# Fitting a helical minibinder to a putative pre-16S rRNA nuclease

The chemical problem at this site is that greasy and charged groups sit close together. The target, a putative pre-16S rRNA nuclease, presents helices and loops in which valine, leucine and isoleucine are interspersed with basic and acidic residues. A binder has to cover nonpolar surface without stripping water from polar groups and leaving them unpartnered.

Target sequence: MKWLAVDYGDARTGLAGCDASETITSPITPQIEEKSMNKVAAAVTAVAAQRGAEGLVCGLPRNMDGTEGSRAAKSRRFAQRLANAAGCPVVLWDERRTTVSAAAILAGNDTFGQKRKERLDSVSAAVILESFLNWRAHHPGEEPPEQVQPQAPENP

Starting minibinder, 83 residues: MEELKRRARRAIFLALGEEKGRRVWRVFERVLERYRDNPEFVELMEAALDVGRSPNIAGELGLYVFRQFGLREEIREVFRIAQ

Predicted starting complex, target first:
């Protein structure tokens, strides 16, 4: 299944995708440099359509003790707007799960040395995606622990 | 540099706890001292801590910086500790 992962940020939003076999994860450049959540959601939806992505993943930056601060709340609001814009579920992936599983990304991403700093947001998205795909590989047929569903717009 | 070290140390201890965090911090401190006069390394590590909004993501991006500078032995040492 082709996935698109999103590292939502106030000024910059990173993206990463995978192939249909969920074997190769790649950062997507350029990052999105929009400040409006709605504009970012629209841009992510367009990238997902262009790449034929069938699933969406958004990072959830919980505190290490499992509590949620303003960053996690913002990511939840963004994920809901993305789900609404794309018309499909968005997985919320706990960023605390990203230890050990990122080794493959570190091995495979050596070739972009010249623009290393400009890629960091999308490298972050690739770390998120790699962690999620590793979980999927070890939990066949299991639904993700948390996802948001698209909702109909409220009437004006 | 001293602010960079403080931020990196905090992220490492939050991600790994005191025991593993102390061992991993020794690796990072040695690398940060080695590269303190390399502006490309310092800027990239600072950016990794800025982009890495959670300690675990910051840690992975820190190891990405090591990779970009050929520090494979140091990466392996961190993985052995974090296992």
């Amino acid at each position: 299944m082709k996935w698109l992962a999103v590292d939502y940020g106030d000024a910059r939003t990173g993206l990463a995708g995978c192939d249909a076999s969920e074997t190769i994860t790649s950062p997507i450049t350029p990052q999105i440099e929009e400040k409006s959540m709605n504009k970012v959601a629209a841009a992510v939806t367009a990238v997902a359509a262009q790449r034929g992505a069938e699933g969406l993943v958004c990072g959830l930056p919980r505190n290490m003790d499992g509590t949620e601060g303003s960053r996690a709340a913002k990511s939840r609001r963004f994920a809901q707007r993305l789900a609404n814009a794309a018309g499909c579920p968005v997985v919320l992936w706990d960023e605390r799960r990203t230890t050990v599983s990122a080794a493959a990304i570190l091995a495979g991403n050596d070739t972009f040395g010249q623009k290393r700093k400009e890629r960091l947001d999308s490298v972050s998205a690739a770390v998120i995606l790699e962690s999620f795909l590793n979980w999927r590989a070890h939990h066949p047929g299991e639904e993700p622990p948390e996802q948001v569903q698209p909702q109909a717009p409220e009437n004006p | 540099m001293e602010e960079l070290k403080r931020r990196a140390r905090r992220a490492i201890f939050l991600a790994l706890g005191e025991e593993k965090g102390r061992r991993v911090w020794r690796v990072f401190e040695r690398v940060l001292e080695r590269y303190r006069d390399n502006p490309e390394f310092v800027e990239l590590m600072e950016a990794a801590l800025d982009v890495g909004r959670s300690p675990n993501i910051a840690g992975e991006l820190g190891l990405y910086v090591f990779r970009q500078f050929g520090l494979r032995e140091e990466i392996r040492e961190v993985f052995r500790i974090a296992q």

Nobody has measured binding here; every structure and outcome comes from a prediction model. Each step applies one or more binder swaps to the parent sequence, meaning the best design so far. The model cannot reliably place the starting design on the target.

## Step 1: L14W/A48W/R67L

Variant L14W/A48W/R67L behaves as a compromised binder in the prediction. It adds bulky tryptophans to binder helices 1 and 3 and removes a positive charge from helix 4. Neither design docks convincingly, so contacts cannot explain the drop. The parent sequence stays.

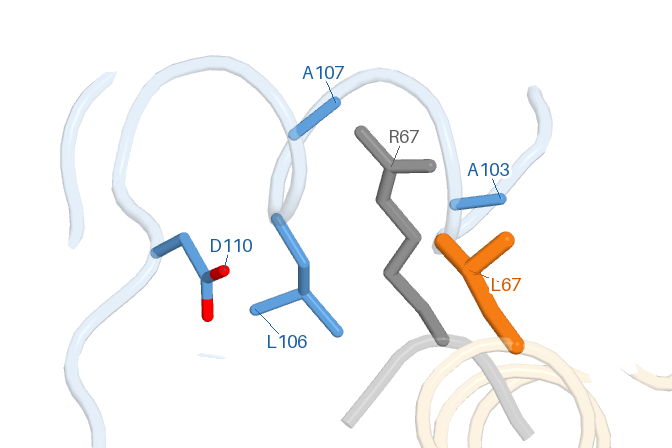
R67L near target L106, A107 and D110, with the old side chain gray, the new one orange and target residues blue. These views use one predicted model apiece and draw its polar contacts as dashes; the text follows the consensus of the predictions, so the two can differ.

## Step 2: P55N

Predicted binding after P55N is tentatively reduced, and the swap is dropped. Proline restricts the backbone at the start of binder helix 4 and asparagine may loosen it, but there is no dependable complex to check that against.

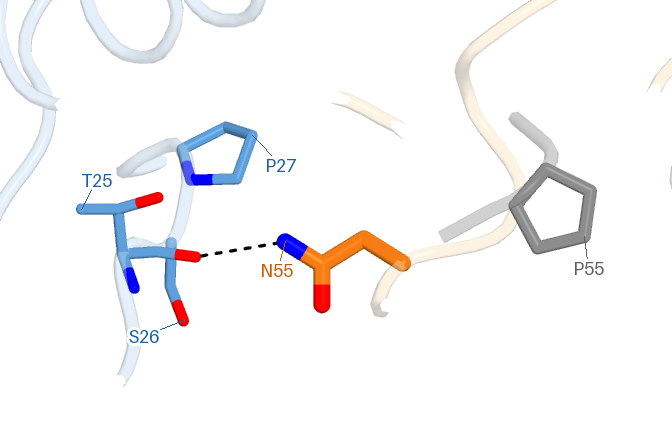
P55N with target T25, S26 and P27, the old binder overlaid on the new pose.

## Step 3: N56D/L61H

Benchmarked against the parent sequence, N56D/L61H ranks lower for predicted binding and is set aside. Helix 4 gains a negative charge and trades a leucine for a polar ring. Placement remains uncertain, and either swap could be responsible.

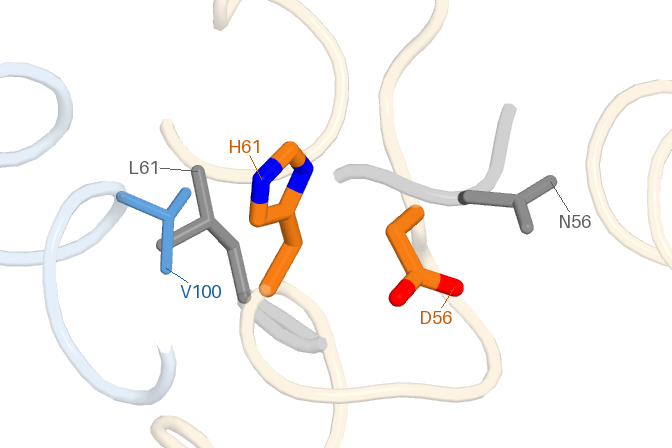
N56D/L61H with target V100, the old binder overlaid on the new pose.

## Step 4: R53Q/R67N

Per the model, R53Q/R67N probably leaves recognition of the target about where it was. This variant does settle into a readable position: binder loop residue Q53 lies against target R71 and hydrogen-bonds to it, while N67 on helix 4 touches target A107. Those contacts bring no clear advantage, so the parent sequence stays.

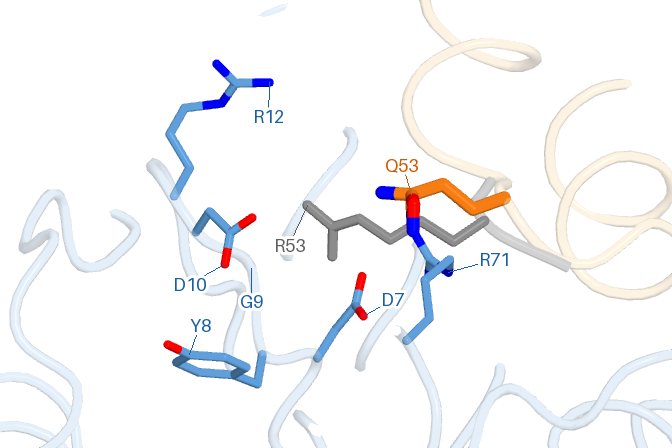
R53Q beside target D7, Y8, R12 and R71.

## Step 5: V51R/L63E/R67L

V51R/L63E/R67L yields a binder expected to grip the target less firmly than the parent sequence. Nonpolar side chains on helices 3 and 4 become charged, while position 67 goes the opposite way. With no trustworthy placement the cause stays open, and none is kept.

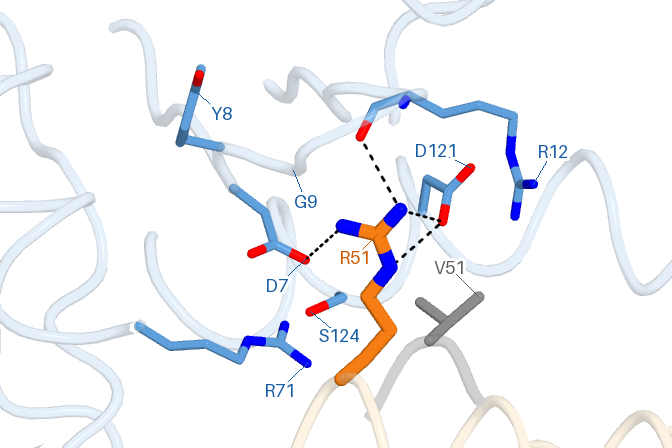
V51R among target D7, R71, D121 and S124.

## Step 6: L61S

Variant L61S is modelled as a poorer binder and is dropped. Serine offers less nonpolar surface than leucine and favors helices less. Either could matter on helix 4, though the docking is too uncertain to tell.

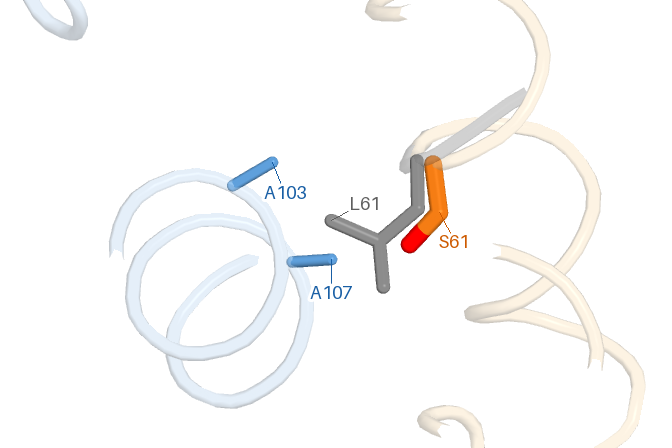
L61S with target A103 and A107, the old binder overlaid on the new pose.

## Step 7: R53K/F69I

After R53K/F69I, computed binding appears reduced. The binder loop keeps its positive charge, and helix 4 exchanges an aromatic ring for a branched side chain. No reliable contacts account for the result, and the parent sequence stands.

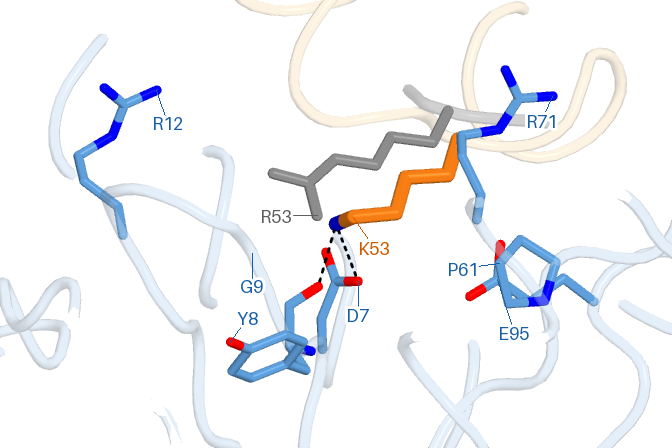
R53K near target D7, R71 and E95.

## Step 8: R53Y/E60D/L61G

Against the parent sequence, R53Y/E60D/L61G ranks lower for modelled binding and is discarded. The loop gains an aromatic ring, while aspartate and glycine are both poor helix formers. A less stable helix 4 is plausible, but the complex is again poorly defined.

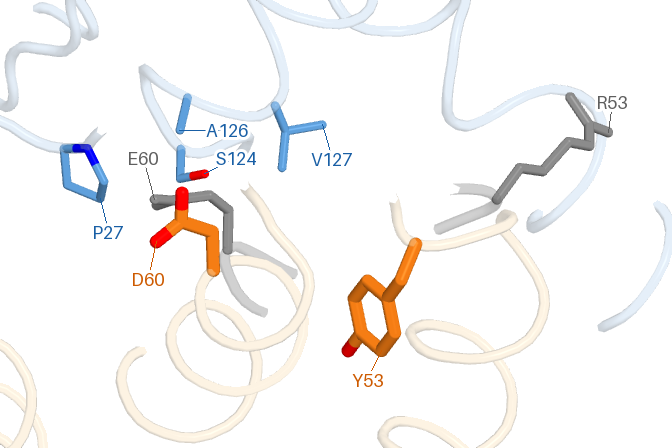
R53Y/E60D with target P27, S124 and V127, the old binder overlaid on the new pose.

## Step 9: E60N

According to the model, E60N probably enhances recognition of the target. The binder now takes a defined position, with N60 on helix 4 hydrogen-bonding to the backbone of target T99 and S101 and resting against V100 and V127.

Glutamate's carboxylate only accepts hydrogen bonds and is costly to bury. Asparagine is shorter, neutral and able to donate as well, which likely suits exposed backbone flanked by valines. E60N is carried forward.

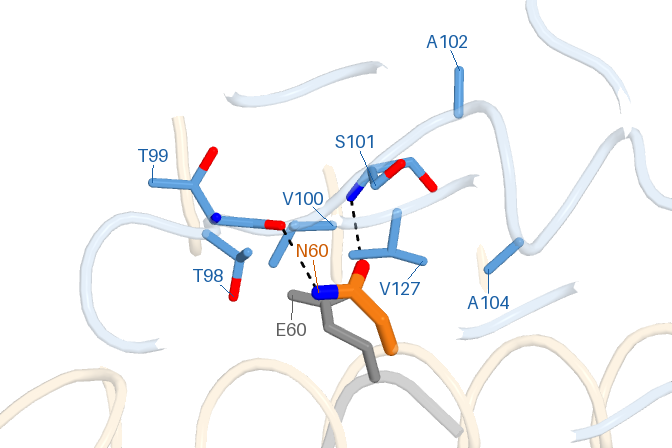
E60N beside target T99, V100, S101 and V127.

## Step 10: N60H

N60H gives a binder predicted to hold the target less firmly than the new parent sequence. Histidine still meets target V100 and V127, but the backbone hydrogen bonds disappear. Binder N56 also loses target R96, I57 shifts from target V127 to I128, and binder R72 picks up target L106. The ring probably cannot reproduce the amide's geometry, so N60 stays.

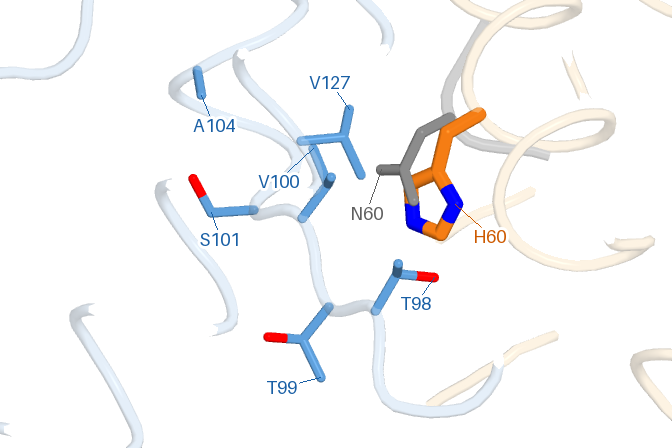
N60H beside target T99, V100, S101 and V127.

## Step 11: I57T/A82Y

Variant I57T/A82Y behaves as a severely compromised binder in the model. In the parent sequence, I57 on helix 4 nestles among target E95, T98, S124 and V127, and A82 on helix 5 touches target V100. The variant no longer docks reliably. Threonine may underfill the first site, or tyrosine may crowd the second; neither is kept.

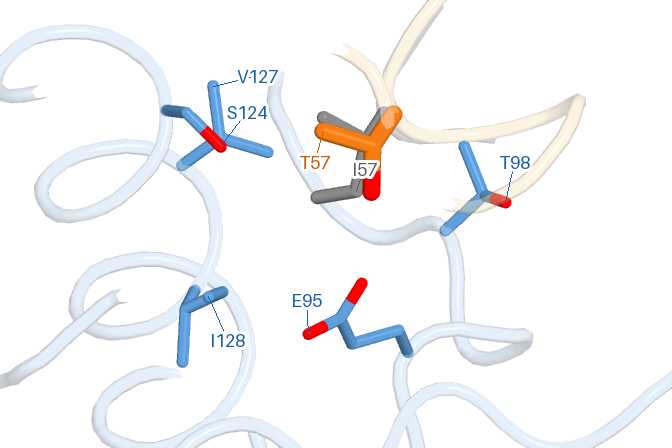
I57T among target E95, T98, S124 and V127.

## Step 12: G59V/I75L

Binding after G59V/I75L is greatly improved, at least in the prediction. On helix 4, V59 grazes target V100, where glycine has no consistent contact. On helix 5, L75 only brushes target I105 and L106, whereas I75 sits against I105.

These light contacts hardly explain so large a gain. Elsewhere, though, binder S54 closes on target E95, and binder R67 gains contact with target L106 and a hydrogen bond to the A107 backbone. Replacing glycine may steady helix 4, or leucine may seat helix 5 better. Both swaps join the parent sequence.

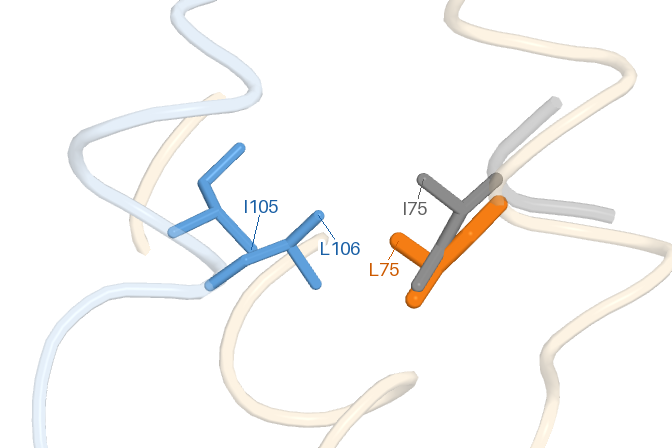
I75L next to target I105 and L106.

## Step 13: A48N/L63M

Compared with the parent sequence, A48N/L63M ranks far lower for predicted binding. Beforehand, A48 on helix 3 skims target L120, and L63 on helix 4 lies against target V100 and I105. Afterward the model cannot settle on a placement. Asparagine might disturb helix 3, or flexible methionine might fit the nonpolar patch less snugly. Both are dropped.

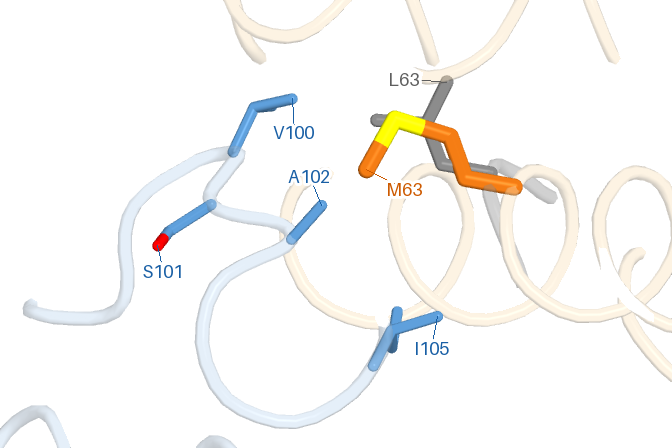
L63M near target V100, A102 and I105.

## Step 14: R53H/S54T/A82V

Per the model, R53H/S54T/A82V probably improves recognition of the target. In the binder loop, position 53 gives up a salt bridge to target D7 and a hydrogen bond to the Y8 backbone. Histidine stays against target R71 and now hydrogen-bonds to it, perhaps helped by the removal of a like charge.

Binder T54 keeps serine's hydrogen bond to target E95 and, a methyl group larger, also reaches R96. Binder V82 retains the contact with target V100, and binder N56 gains a hydrogen bond to the target R96 backbone. All three swaps go forward, with their separate contributions unknown.

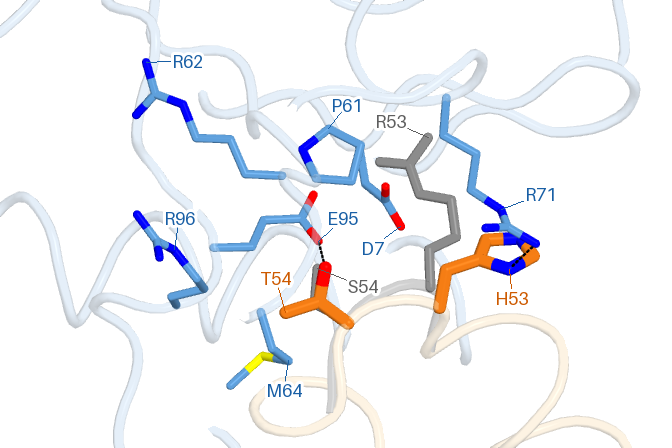
R53H/S54T with target D7, R71, E95 and R96.

## Step 15: L14A/V59A/Y64N

L14A/V59A/Y64N yields a binder expected to grip far less firmly, and it is discarded. Position 14 still grazes target M64, but A59 loses the light touch on target V100. On helix 4, binder Y64 covers target L120 and V123; asparagine keeps V123, loses L120 and hydrogen-bonds to the target I105 backbone.

Other contacts reshuffle, with binder F79 moving from target V100 to L106. Lost nonpolar bulk is a reasonable explanation, though all three swaps remove some.

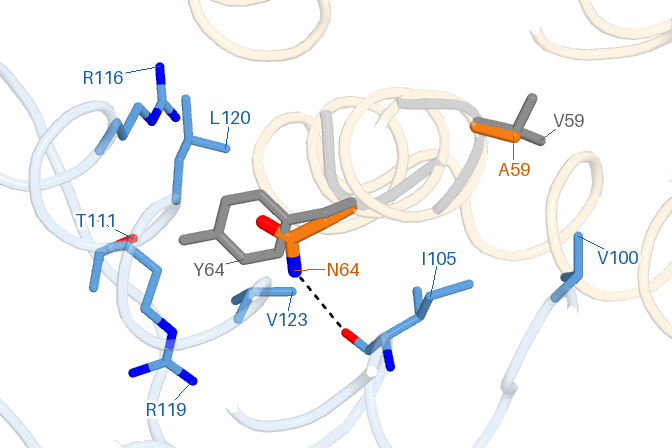
V59A/Y64N with target V100, I105, L120 and V123.

## Step 16: P55H/R67N/F79M

Variant P55H/R67N/F79M is predicted to be a much poorer binder. H55 keeps proline's contact with target M64. Binder R67, however, hydrogen-bonds along the target backbone from I105 to G108 and forms a salt bridge with D110. The shorter asparagine holds I105 and finds target N109 but loses the rest.

On helix 5, F79 spans target V100, A102 and I105, whereas methionine meets only V100. Either retreat could contribute, and the parent sequence stays.

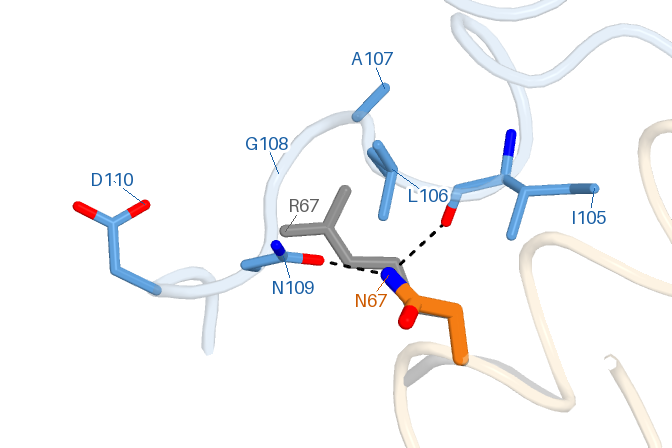
R67N alongside target residues I105 through D110.

## Step 17: N60A/Q68L/F79L

After N60A/Q68L/F79L, modelled binding looks sharply reduced. Binder A60 still touches target V127 but cannot make asparagine's hydrogen bonds. On helix 4, Q68 hydrogen-bonds with target T111 and R116, while leucine merely brushes F112. Binder L79 slides from the phenylalanine's patch to target S101 and A104.

The loss at position 60 echoes N60H, although it cannot take sole blame here. None of the swaps is kept.

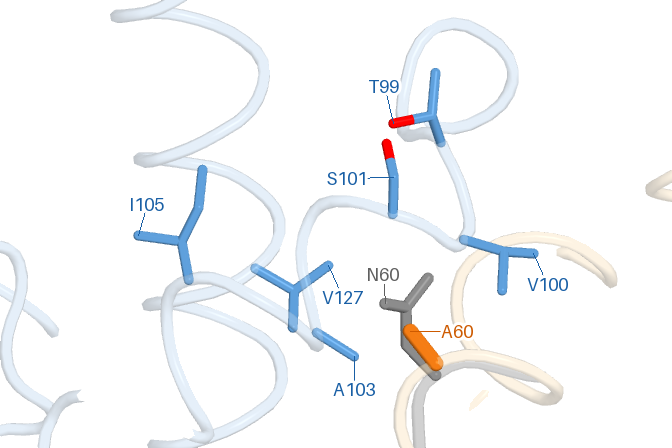
N60A near target T99, V100, S101 and V127.

## Step 18: E43T/L63K/R67N

Benchmarked against the parent sequence, E43T/L63K/R67N ranks far lower for computed binding and is dropped. On helix 3, T43 forfeits glutamate's salt bridge to target K117. Binder K63 hydrogen-bonds to the target V100 backbone and still touches I105, but brings a charge onto a nonpolar patch. Binder N67 retains only target L106. Lost salt bridges and the cost of desolvating lysine may add together.

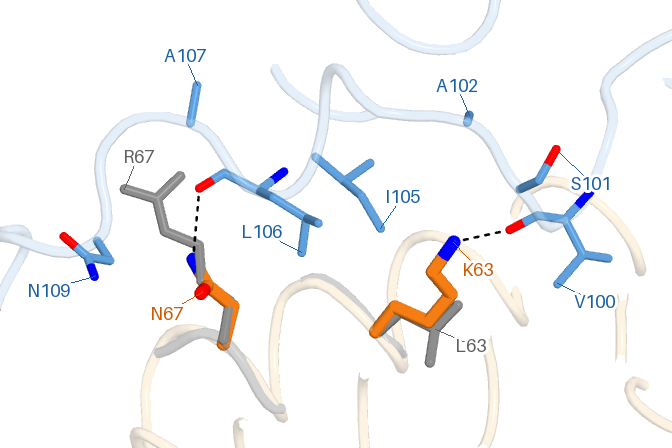
L63K/R67N with target V100, I105 and L106.

## The design with R53H/S54T/G59V/E60N/I75L/A82V

The best design overall is the one from step 14, which includes the swaps from steps 9 and 12. It ranks far above the start for predicted binding, and the model is confident in its interface.

Final sequence: MEELKRRARRAIFLALGEEKGRRVWRVFERVLERYRDNPEFVELMEAALDVGHTPNIAVNLGLYVFRQFGLREELREVFRIVQ

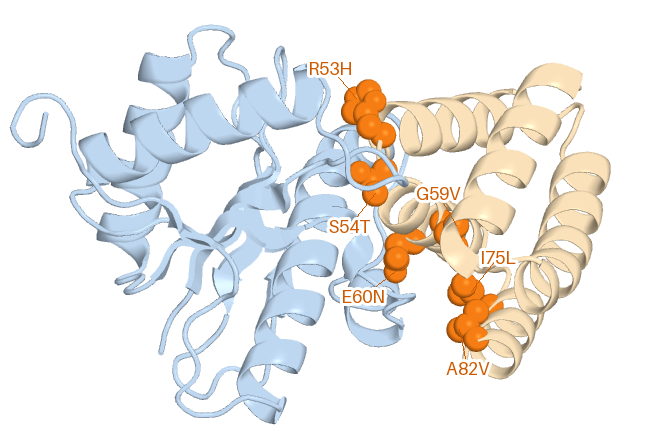
The whole final complex, with the target pale blue, the binder pale orange and side chains that differ from the start as orange spheres.

## What this target wants from a binder

The predictions favor an interface built on binder helix 4, with polar side chains that meet the target's backbone. The clearest preference is a small neutral amide at position 60, facing target T99 and S101: asparagine beats both glutamate and histidine in single swaps. Binder N56 and Q68 extend the hydrogen bonding, and long, positive R67 reaches the target from I105 to D110. The case for R67 is less direct, since it never changes alone and R53Q/R67N is neutral in the poorly placed starting design.

Around these, the model favors nonpolar cover: binder I57 against target V127, binder L61 and Y64 over target V123, and binder L63 and F79 across target V100 and I105. Binder V59 and L75 are favored as a pair despite little direct contact. At the edges, the top design sets acidic E43 against target K117, H53 against target R71, the T54 hydroxyl against target E95, and compact V82 against target V100.

The predictions disfavor asparagine at binder position 55 and serine at 61. On the weaker evidence of combined swaps, they also argue against a charge at 63, a large ring at 82, and shrinking the side chains at 57, 64, 67 or 79.